Biochemist: The site on this endonuclease from the Terrabacteria group mixes greasy helical patches, an exposed strand edge and many lysines and arginines. A binder has to cover the nonpolar surface while satisfying backbone groups and charges.

The target is: MPKNYFERKAKKLKELGDQGLLYKAQNPVSRDPNITKQYRQDMIKRIWKQYGKGNPVFAKKLIKRITSDMQPDHVWELQLGGPDTVKNLKFLDTFTNWHIGVKQIRPQIRDLPTGTKIKIKIDMGG

The starting minibinder is: QEEEDEDEYEILISDNDENYFGYGLLSEEEKKEYKKKYKKYLKFLNTPAGKIQQILEQLFLEYFDNPKAFKKLQAEFLALTEELEEEEEEEQ

Predicted structure:
Amino acid sequence: MPKNYFERKAKKLKELGDQGLLYKAQNPVSRDPNITKQYRQDMIKRIWKQYGKGNPVFAKKLIKRITSDMQPDHVWELQLGGPDTVKNLKFLDTFTNWHIGVKQIRPQIRDLPTGTKIKIKIDMGG
Amino acid sequence: QEEEDEDEYEILISDNDENYFGYGLLSEEEKKEYKKKYKKYLKFLNTPAGKIQQILEQLFLEYFDNPKAFKKLQAEFLALTEELEEEEEEEQ
């Protein structure tokens, strides 16, 4: 699992928890798929703006990979009360996101009452 | 401080693989799913598609902060996409 991807997301979640902002959200969480679509469109526009004139081959290939192979992910987990907004999206390695969200967070909050305040403890083995 | 423990619940997030404390909280079905997906992910990482995915986020981070590192990643990305395209053609 890439260390920098894990560390970025885990530290942000810990910071939010220390601010008292994390809580067990209602399950199932509601999300608007147009938010993810907008994030991808904004990234496509940035790539064309920067590279479309000077390096169109690179721009086309990058866009193909982003639109085909990557999924934006909520940095502040929806299950922990995160907003469903473009500003809360970043690309994350899919395994790391699944590991943190599905295999670590979800089992630990599964049986908590909705609204339970959550704090994060980070363990980095090395 | 005496009331904080009743109002808050602490959860653990770890960068460890399947042999970690959080793994022990998984059901037997969840452990099977984790092992299967982890194996598949390790194999995927060694393919051109997996290598491309690993550098895509770095391309965005390096793009804004380090133009020299970006140039190397850009060249690596282009080589990997060419390799992937050749593999896709051979499958047809």
């Amino acid at each position: 699992m890439p260390k920098n991807y894990f560390e970025r997301k885990a530290k942000k979640l810990k910071e939010l928890g220390d601010q008292g902002l994390l809580y067990k959200a209602q399950n199932p969480v509601s999300r608007d798929p147009n938010i993810t679509k907008q994030y991808r469109q904004d990234m496509i526009k940035r790539i064309w703006k920067q590279y479309g004139k000077g390096n169109p081959v690179f721009a086309k290939k990058l866009i193909k990979r982003i639109t085909s192979d990557m999924q934006p992910d909520h940095v502040w987990e929806l299950q922990l009360g995160g907003p469903d907004t473009v500003k809360n999206l970043k690309f994350l390695d899919t395994f790391t996101n699944w590991h943190i969200g599905v295999k670590q967070i979800r089992p630990q909050i599964r049986d908590l009452p909705t609204g339970t305040k959550i704090k994060i403890k980070i363990d980095m083995g090395g | 401080q005496e009331e904080e423990d009743e109002d808050e619940y602490e959860i653990l997030i770890s960068d460890n693989d399947e042999n970690y404390f959080g793994y022990g909280l998984l059901s037997e079905e969840e452990k099977k799913e984790y092992k299967k997906k982890y194996k598949k992910y390790l194999k995927f990482l060694n393919t051109p598609a997996g290598k491309i995915q690993q550098i895509l986020e770095q391309l965005f981070l390096e793009y804004f902060d380090n133009p020299k590192a970006f140039k190397k990643l850009q060249a690596e990305f282009l080589a990997l996409t060419e390799e992937l395209e050749e593999e896709e053609e051979e499958e047809q």

Structural biologist: Structures and outcomes here are computed, not measured, with each effect found by comparing how predicted interfaces score. Each round mutates the best binder so far, the parent sequence.

Biochemist: What do E3L and D7G do?

Structural biologist: The score is about level, so the parent sequence stays. Both lie in the binder's opening loop, where position 3 has no steady contact and position 7 only grazes the target, before and after.

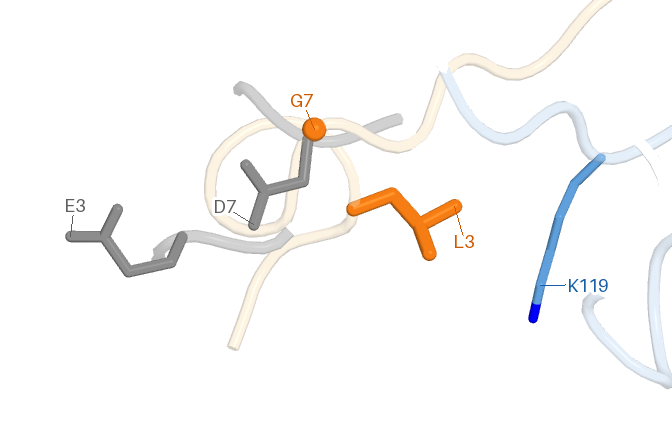
D7G and E3L near target Lys119, with old side chains gray, new ones orange and target residues blue. These views use one predicted model apiece and draw its polar contacts as dashes; the text follows the consensus of the predictions, so the two can differ.

Biochemist: And E8P, Y38F and L56H?

Structural biologist: Predicted binding is essentially unchanged, and they are dropped. Pro8 gives up a salt bridge to target Lys119, Phe38 still packs on target Phe95, and His56 trades target Met70 for Ile66.

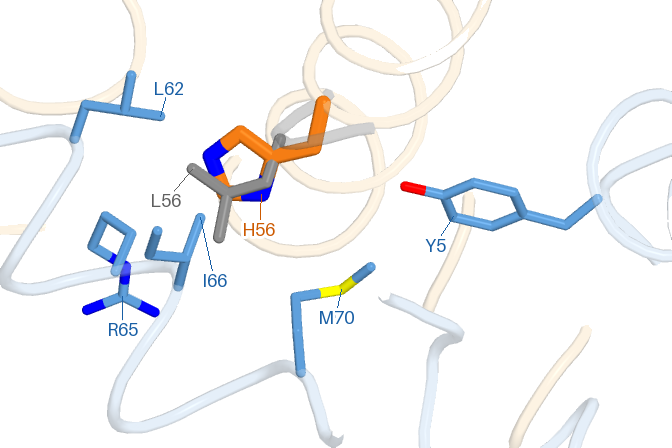
L56H with target Leu62, Arg65, Ile66 and Met70.

Biochemist: What about L26H, E30L, Y41M and F77I?

Structural biologist: That set is inferior by the score, and the pose shifts. In the binder's first helix, Met41 loses tyrosine's hydrogen bond to target Asp93. In the third, Ile77 loses phenylalanine's packing around target Phe58 and Leu62. His26 also leaves target Lys103, so no single mutation can be blamed.

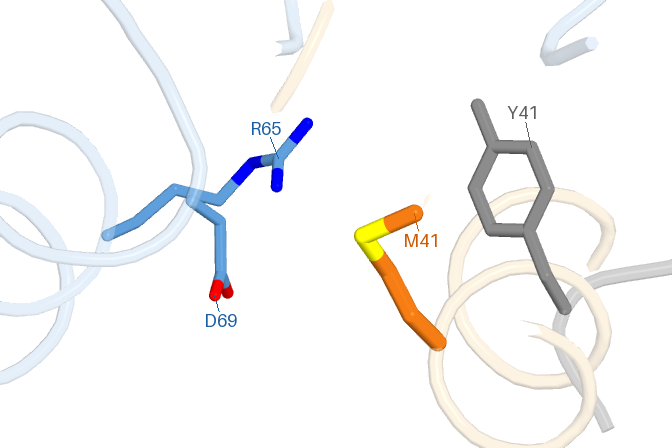
Y41M with target Arg65 and Asp69, the old binder overlaid on the new pose.

Biochemist: How do L56T and L61E fare?

Structural biologist: They are predicted to strengthen binding, and they enter the parent sequence. Both sit in the second helix. Leu61 has no steady partner, whereas Glu61 packs on target Arg8 and forms a salt bridge with target Lys90. That charge match plausibly helps, though Thr56 changes too, keeping target Met70 and exchanging Arg65 for Leu62.

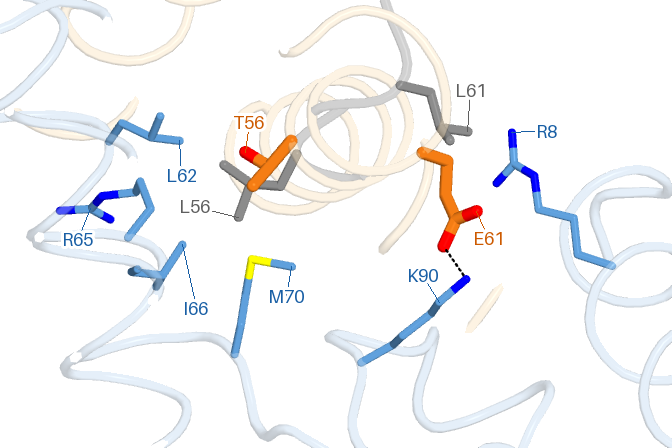
L56T and L61E with target Arg8, Leu62, Met70 and Lys90.

Biochemist: Take L12A, L25E, Y38G and F60S.

Structural biologist: By the score, they are far inferior. The second helix's Phe60 nestles among target Met43, Ile47, Ile66 and Phe91, a nonpolar cluster that small, polar serine hardly reaches. Gly38 nearly loses target Phe95, and the other two also shed packing, so the cost may be shared.

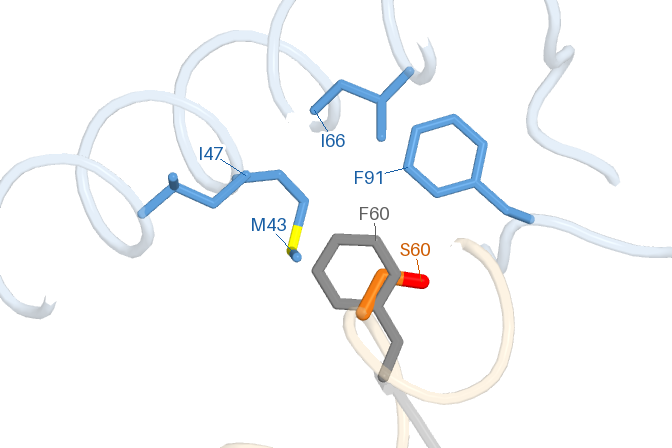
F60S with target Met43, Ile47, Ile66 and Phe91.

Biochemist: What happens with Y9I, Q53F and L59D?

Structural biologist: Predicted binding weakens sharply, and no reliable pose emerges. In the parent sequence, Tyr9 pairs with the target's strand, Gln53 is peripheral, and Leu59 rests on target Phe58 and Leu62. Forcing aspartate's charge against those greasy residues could be costly, but that is inference.

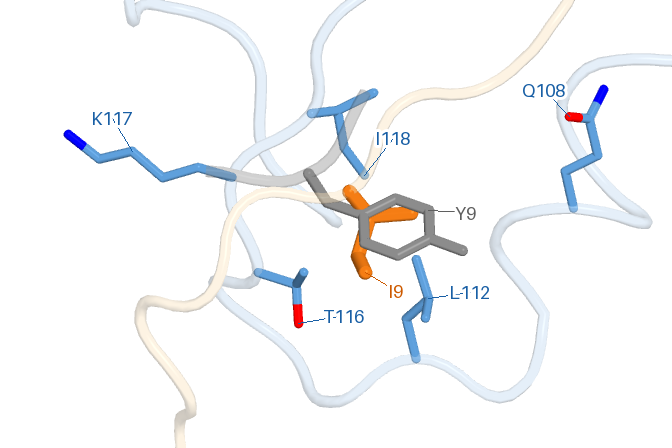
Y9I with target Leu112, Thr116 and Lys117.

Biochemist: And L12M with F64Y?

Structural biologist: The pair is predicted to weaken binding. Met12 keeps the strand's contacts. Phe64, just past the second helix, packs on target Arg46, Ile47, Gln50 and Tyr51, while tyrosine only brushes that patch. Perhaps the added hydroxyl does not fit.

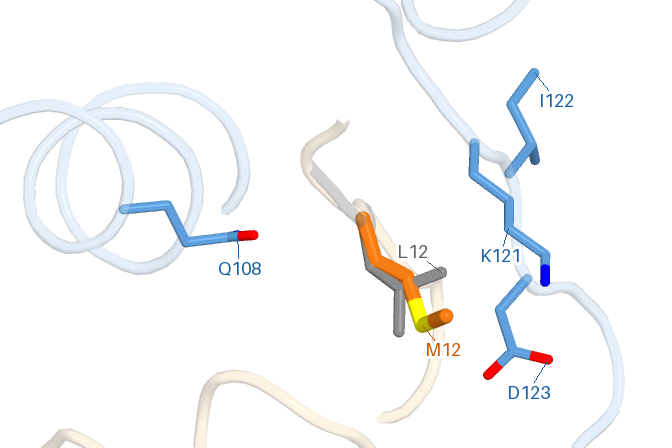
L12M with target Gln108, Lys121 and Asp123.

Biochemist: Suppose we make I13L and Y41H.

Structural biologist: The score hardly moves, so neither is kept. Leu13 preserves the strand pairing and still lies against target Phe6 and Ile120. His41 packs less widely than tyrosine but retains the hydrogen bond to target Asp93.

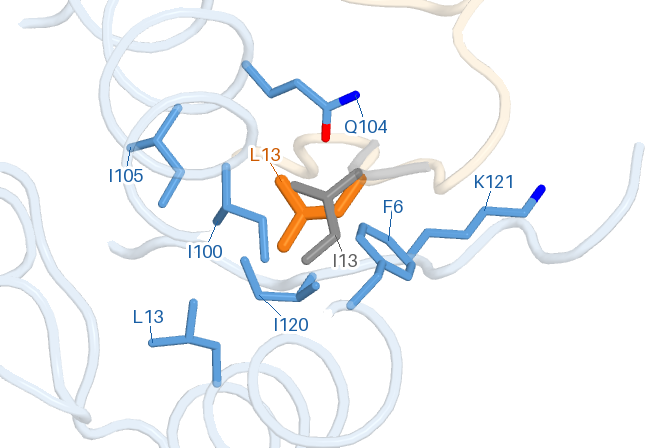
I13L with target Phe6, Ile100 and Ile120.

Biochemist: What about Y9I with L12E?

Structural biologist: They leave predicted binding about the same and are set aside. Ile9 keeps the backbone bonds to target Lys117 and Lys119, and Glu12 is tolerated despite the like charge of target Asp123. This points toward Q53F or L59D for the earlier loss of the pose.

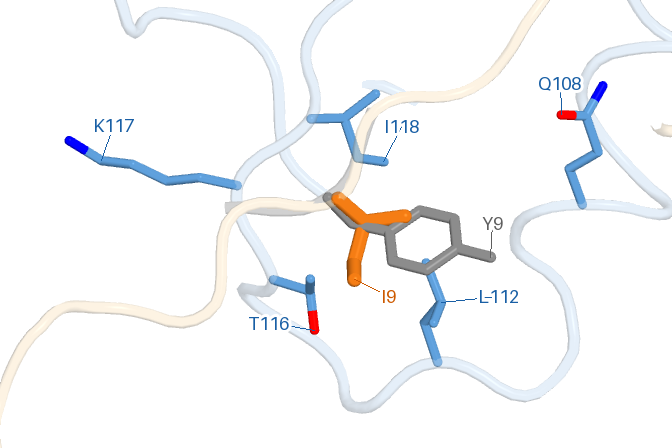
Y9I with target Leu112, Thr116, Lys117 and Ile118.

Biochemist: How about Y9V, Y41M, E62W and F64W?

Structural biologist: The result is inferior by the score. Val9 holds its backbone pairing, but Met41 cannot hydrogen bond to target Asp93, and Trp62 forfeits a salt bridge to target Arg8. Trp64 retains only target Arg46, again suggesting that this patch suits nothing larger than phenylalanine.

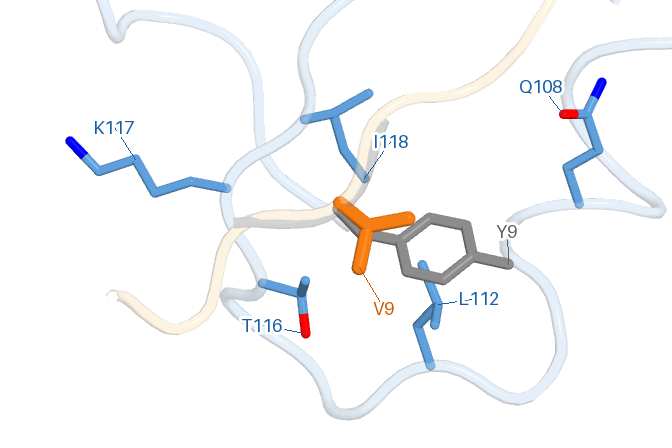
Y9V with target Leu112, Thr116 and Lys117.

Biochemist: And L25M with E61K?

Structural biologist: Binding is predicted to weaken. Met25, in a loop, touches target Pro107 and Gln108 just as leucine does. Lys61 loses the salt bridge to target Lys90 and puts positive charge near target Arg8, making the charge reversal the likelier cause.

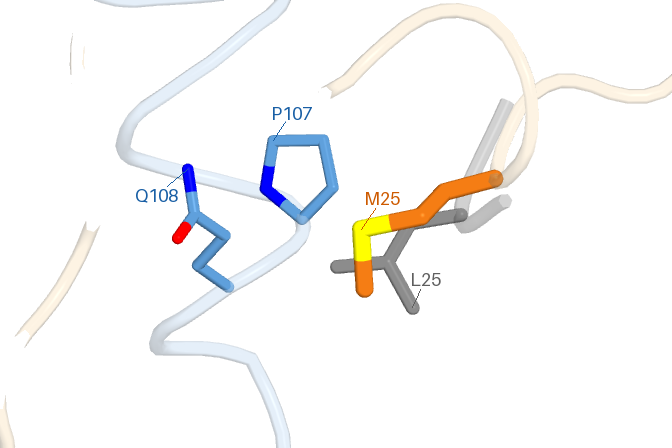
L25M with target Pro107 and Gln108.

Biochemist: What comes of E3L, D5V, L25A and Q74M?

Structural biologist: This design is superior by the score and becomes the parent sequence. In the third helix, Gln74 touches only target Phe58, whereas Met74 also reaches Tyr51 and Asn55. A flexible nonpolar chain suits those rings and may explain the gain, although it is not tested alone. Leu3 and Val5 make no steady contact, and Ala25 gives up leucine's packing.

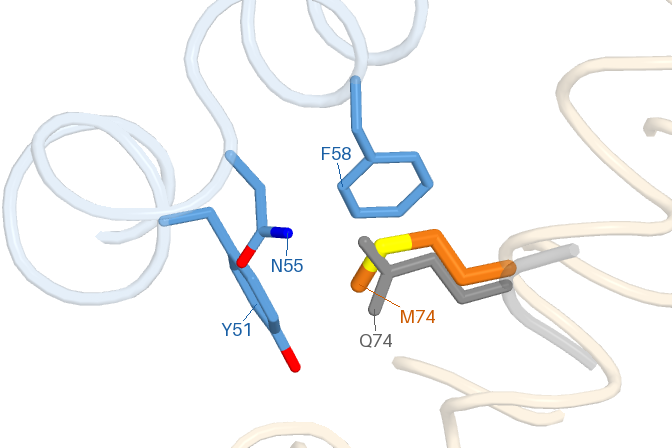
Q74M with target Tyr51, Asn55 and Phe58.

Biochemist: Consider F77V and E82K.

Structural biologist: They are predicted to weaken binding greatly. Valine, like isoleucine earlier, loses the ring's hold on target Phe58, Lys61 and Leu62, probably for lack of reach. Lys82 also replaces an acid near target Lys61, which could add to the loss.

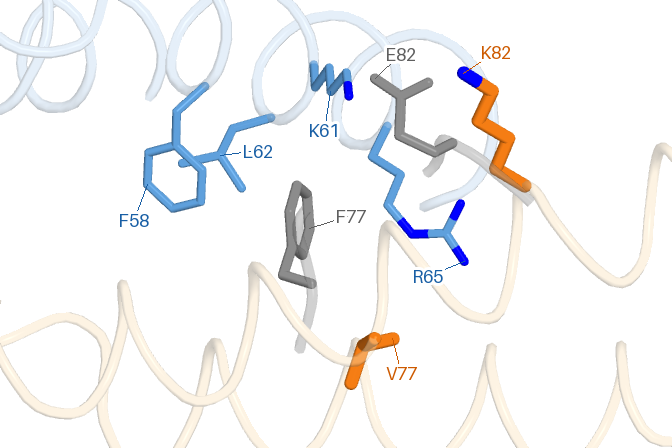
F77V and E82K with target Phe58, Lys61, Leu62 and Arg65.

Biochemist: And E4F with Y9V?

Structural biologist: The score shows no real difference, and the parent sequence stands. Position 4 stays clear of the target. Val9 keeps the backbone bonds and target Leu112, so this pose seems not to need a ring there.

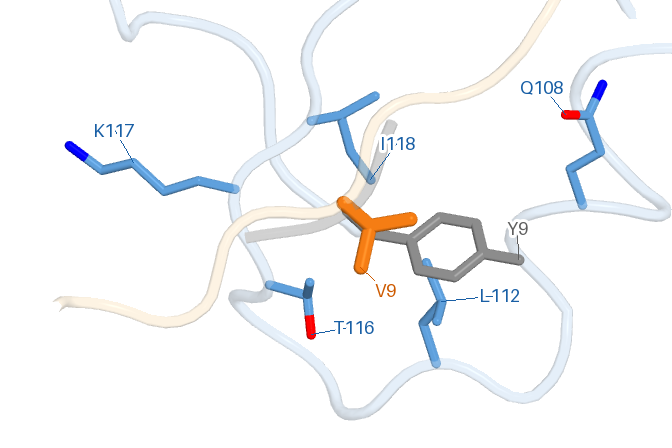
Y9V with target Leu112, Thr116, Lys117 and Ile118.

Biochemist: What of D7F, E10D, E85K and E88D?

Structural biologist: They are far inferior by the score. The pose shifts, with Phe7 settling on target His99, Lys103 and Gln104, and Asp10 pairing with target Asp123. In the third helix, Lys85 loses glutamate's salt bridge to target Lys61, and Asp88 makes no steady contact. Removing an acid from that basic face may hurt.

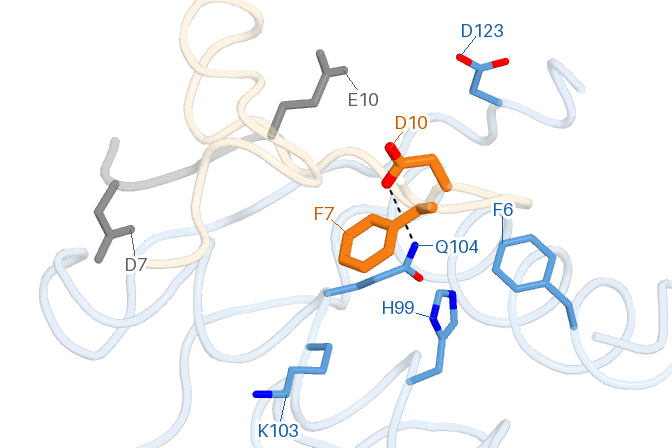
E10D and D7F with target His99, Lys103, Gln104 and Asp123, the old binder overlaid on the new pose.

Biochemist: How do D7E, Y34L, T56V and P67A do?

Structural biologist: Predicted binding is much weaker, with no trustworthy pose. In the parent sequence, the first helix's Tyr34 packs on target Phe95, Trp98 and Lys103 and hydrogen bonds to His99, a bond leucine cannot make. Pro67 rests on target Tyr51. The culprit remains uncertain.

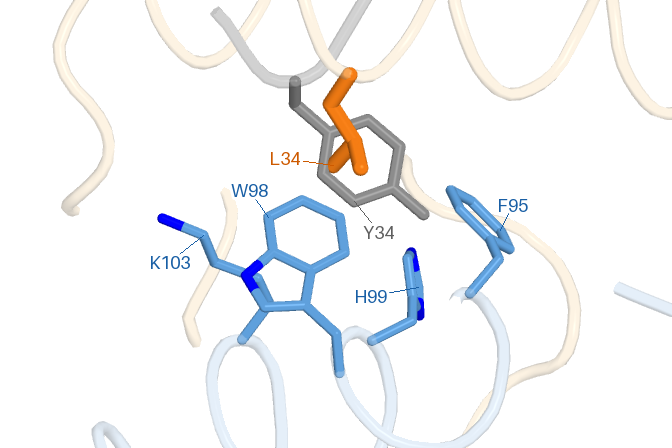
Y34L with target Phe95, Trp98, His99 and Lys103.

Biochemist: And S14Y with F60K?

Structural biologist: The pair is predicted to weaken binding severely. The pose shifts, and Tyr14 pairs with target Lys119, abandoning serine's bonds to target Asp123. Lys60 leaves the nonpolar cluster around target Met43 and Phe91. As with serine at 60, losing the ring there is a likely cost.

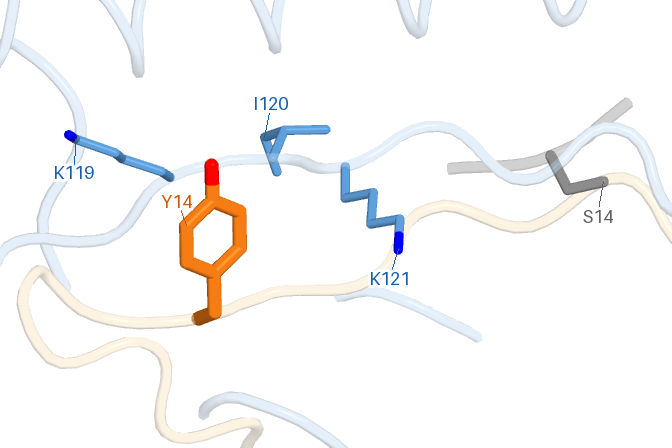
S14Y with target Lys119, Ile120 and Lys121, the old binder overlaid on the new pose.

Biochemist: What do E10H, S14E and E57I give?

Structural biologist: A design superior by the score, and a new parent sequence. The strand realigns, so that His10 pairs with target Asp123 and Glu14 with target Lys119, both through the backbone. In the second helix, Ile57 gives up a salt bridge to target Arg8 but packs on target Tyr5 and Asp93. Similar realignments appear in far inferior designs, so the shift alone does not explain the gain.

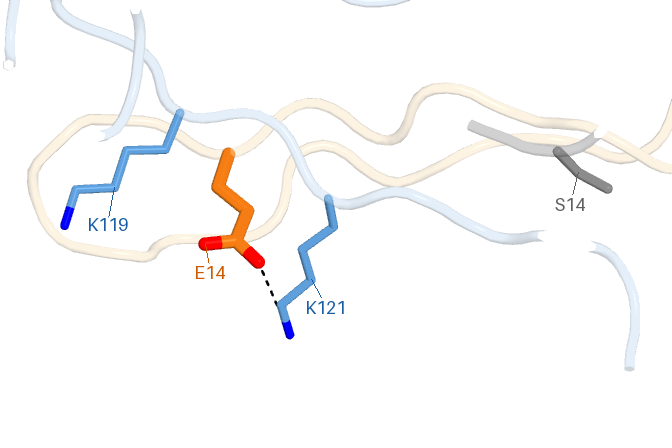
S14E with target Lys119 and Lys121, the old binder overlaid on the new pose.

Biochemist: And H10Y, Y41H, M74L and T81G?

Structural biologist: Those are inferior by the score. Tyr10 keeps the strand pairing, and His41 still bonds to target Asp93. Leu74 loses target Tyr51 and Asn55, and Gly81 loses target Lys61, so thinner packing along the third helix is a plausible reason.

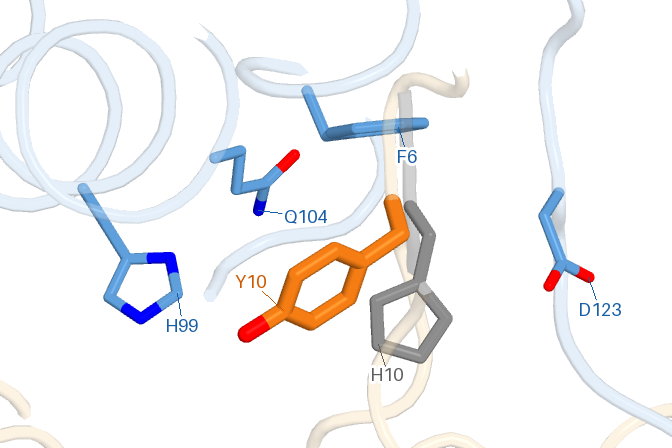
H10Y with target Phe6, His99, Gln104 and Asp123.

Biochemist: Which design is best overall?

Structural biologist: The one carrying E3L, D5V, E10H, S14E, L25A, L56T, E57I, L61E and Q74M. It is far superior to the start by the score, and its predicted interface is confident.

Its sequence is: QELEVEDEYHILIEDNDENYFGYGALSEEEKKEYKKKYKKYLKFLNTPAGKIQQITIQLFEEYFDNPKAFKKLMAEFLALTEELEEEEEEEQ

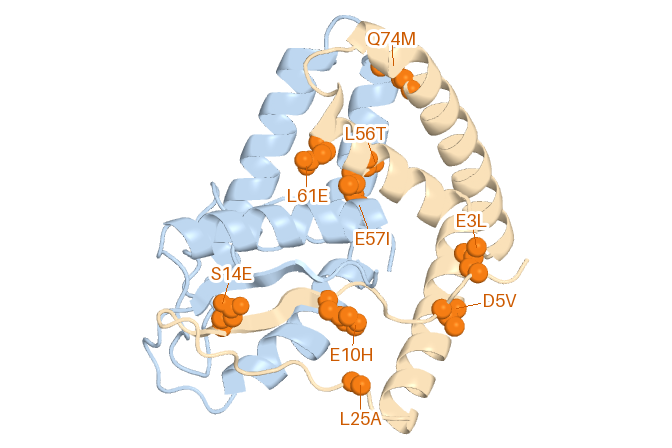
The final complex, with the target pale blue, the binder pale orange and side chains that differ from the start as orange spheres.

Biochemist: So what does this target want from a binder?

Structural biologist: The predictions favor a strand paired with the target's edge from Lys119 to Asp123, with binder Ile11 and Ile13 covering nonpolar residues alongside. On the binder's helical face they favor phenylalanine at 60, 64 and 77, leucine at 59 and methionine at 74. They also favor tyrosine at 34 beside target Phe95 and His99, and a hydrogen-bonding ring at 41 for target Asp93. Binder glutamates at 61, 62 and 85 match the target's Lys90, Arg8 and Lys61.

They disfavor shrinking the packed rings, enlarging binder Phe64, placing charge against the greasy patches and pointing lysines at the basic surface. Since mutations come in groups, each of these preferences is an inference.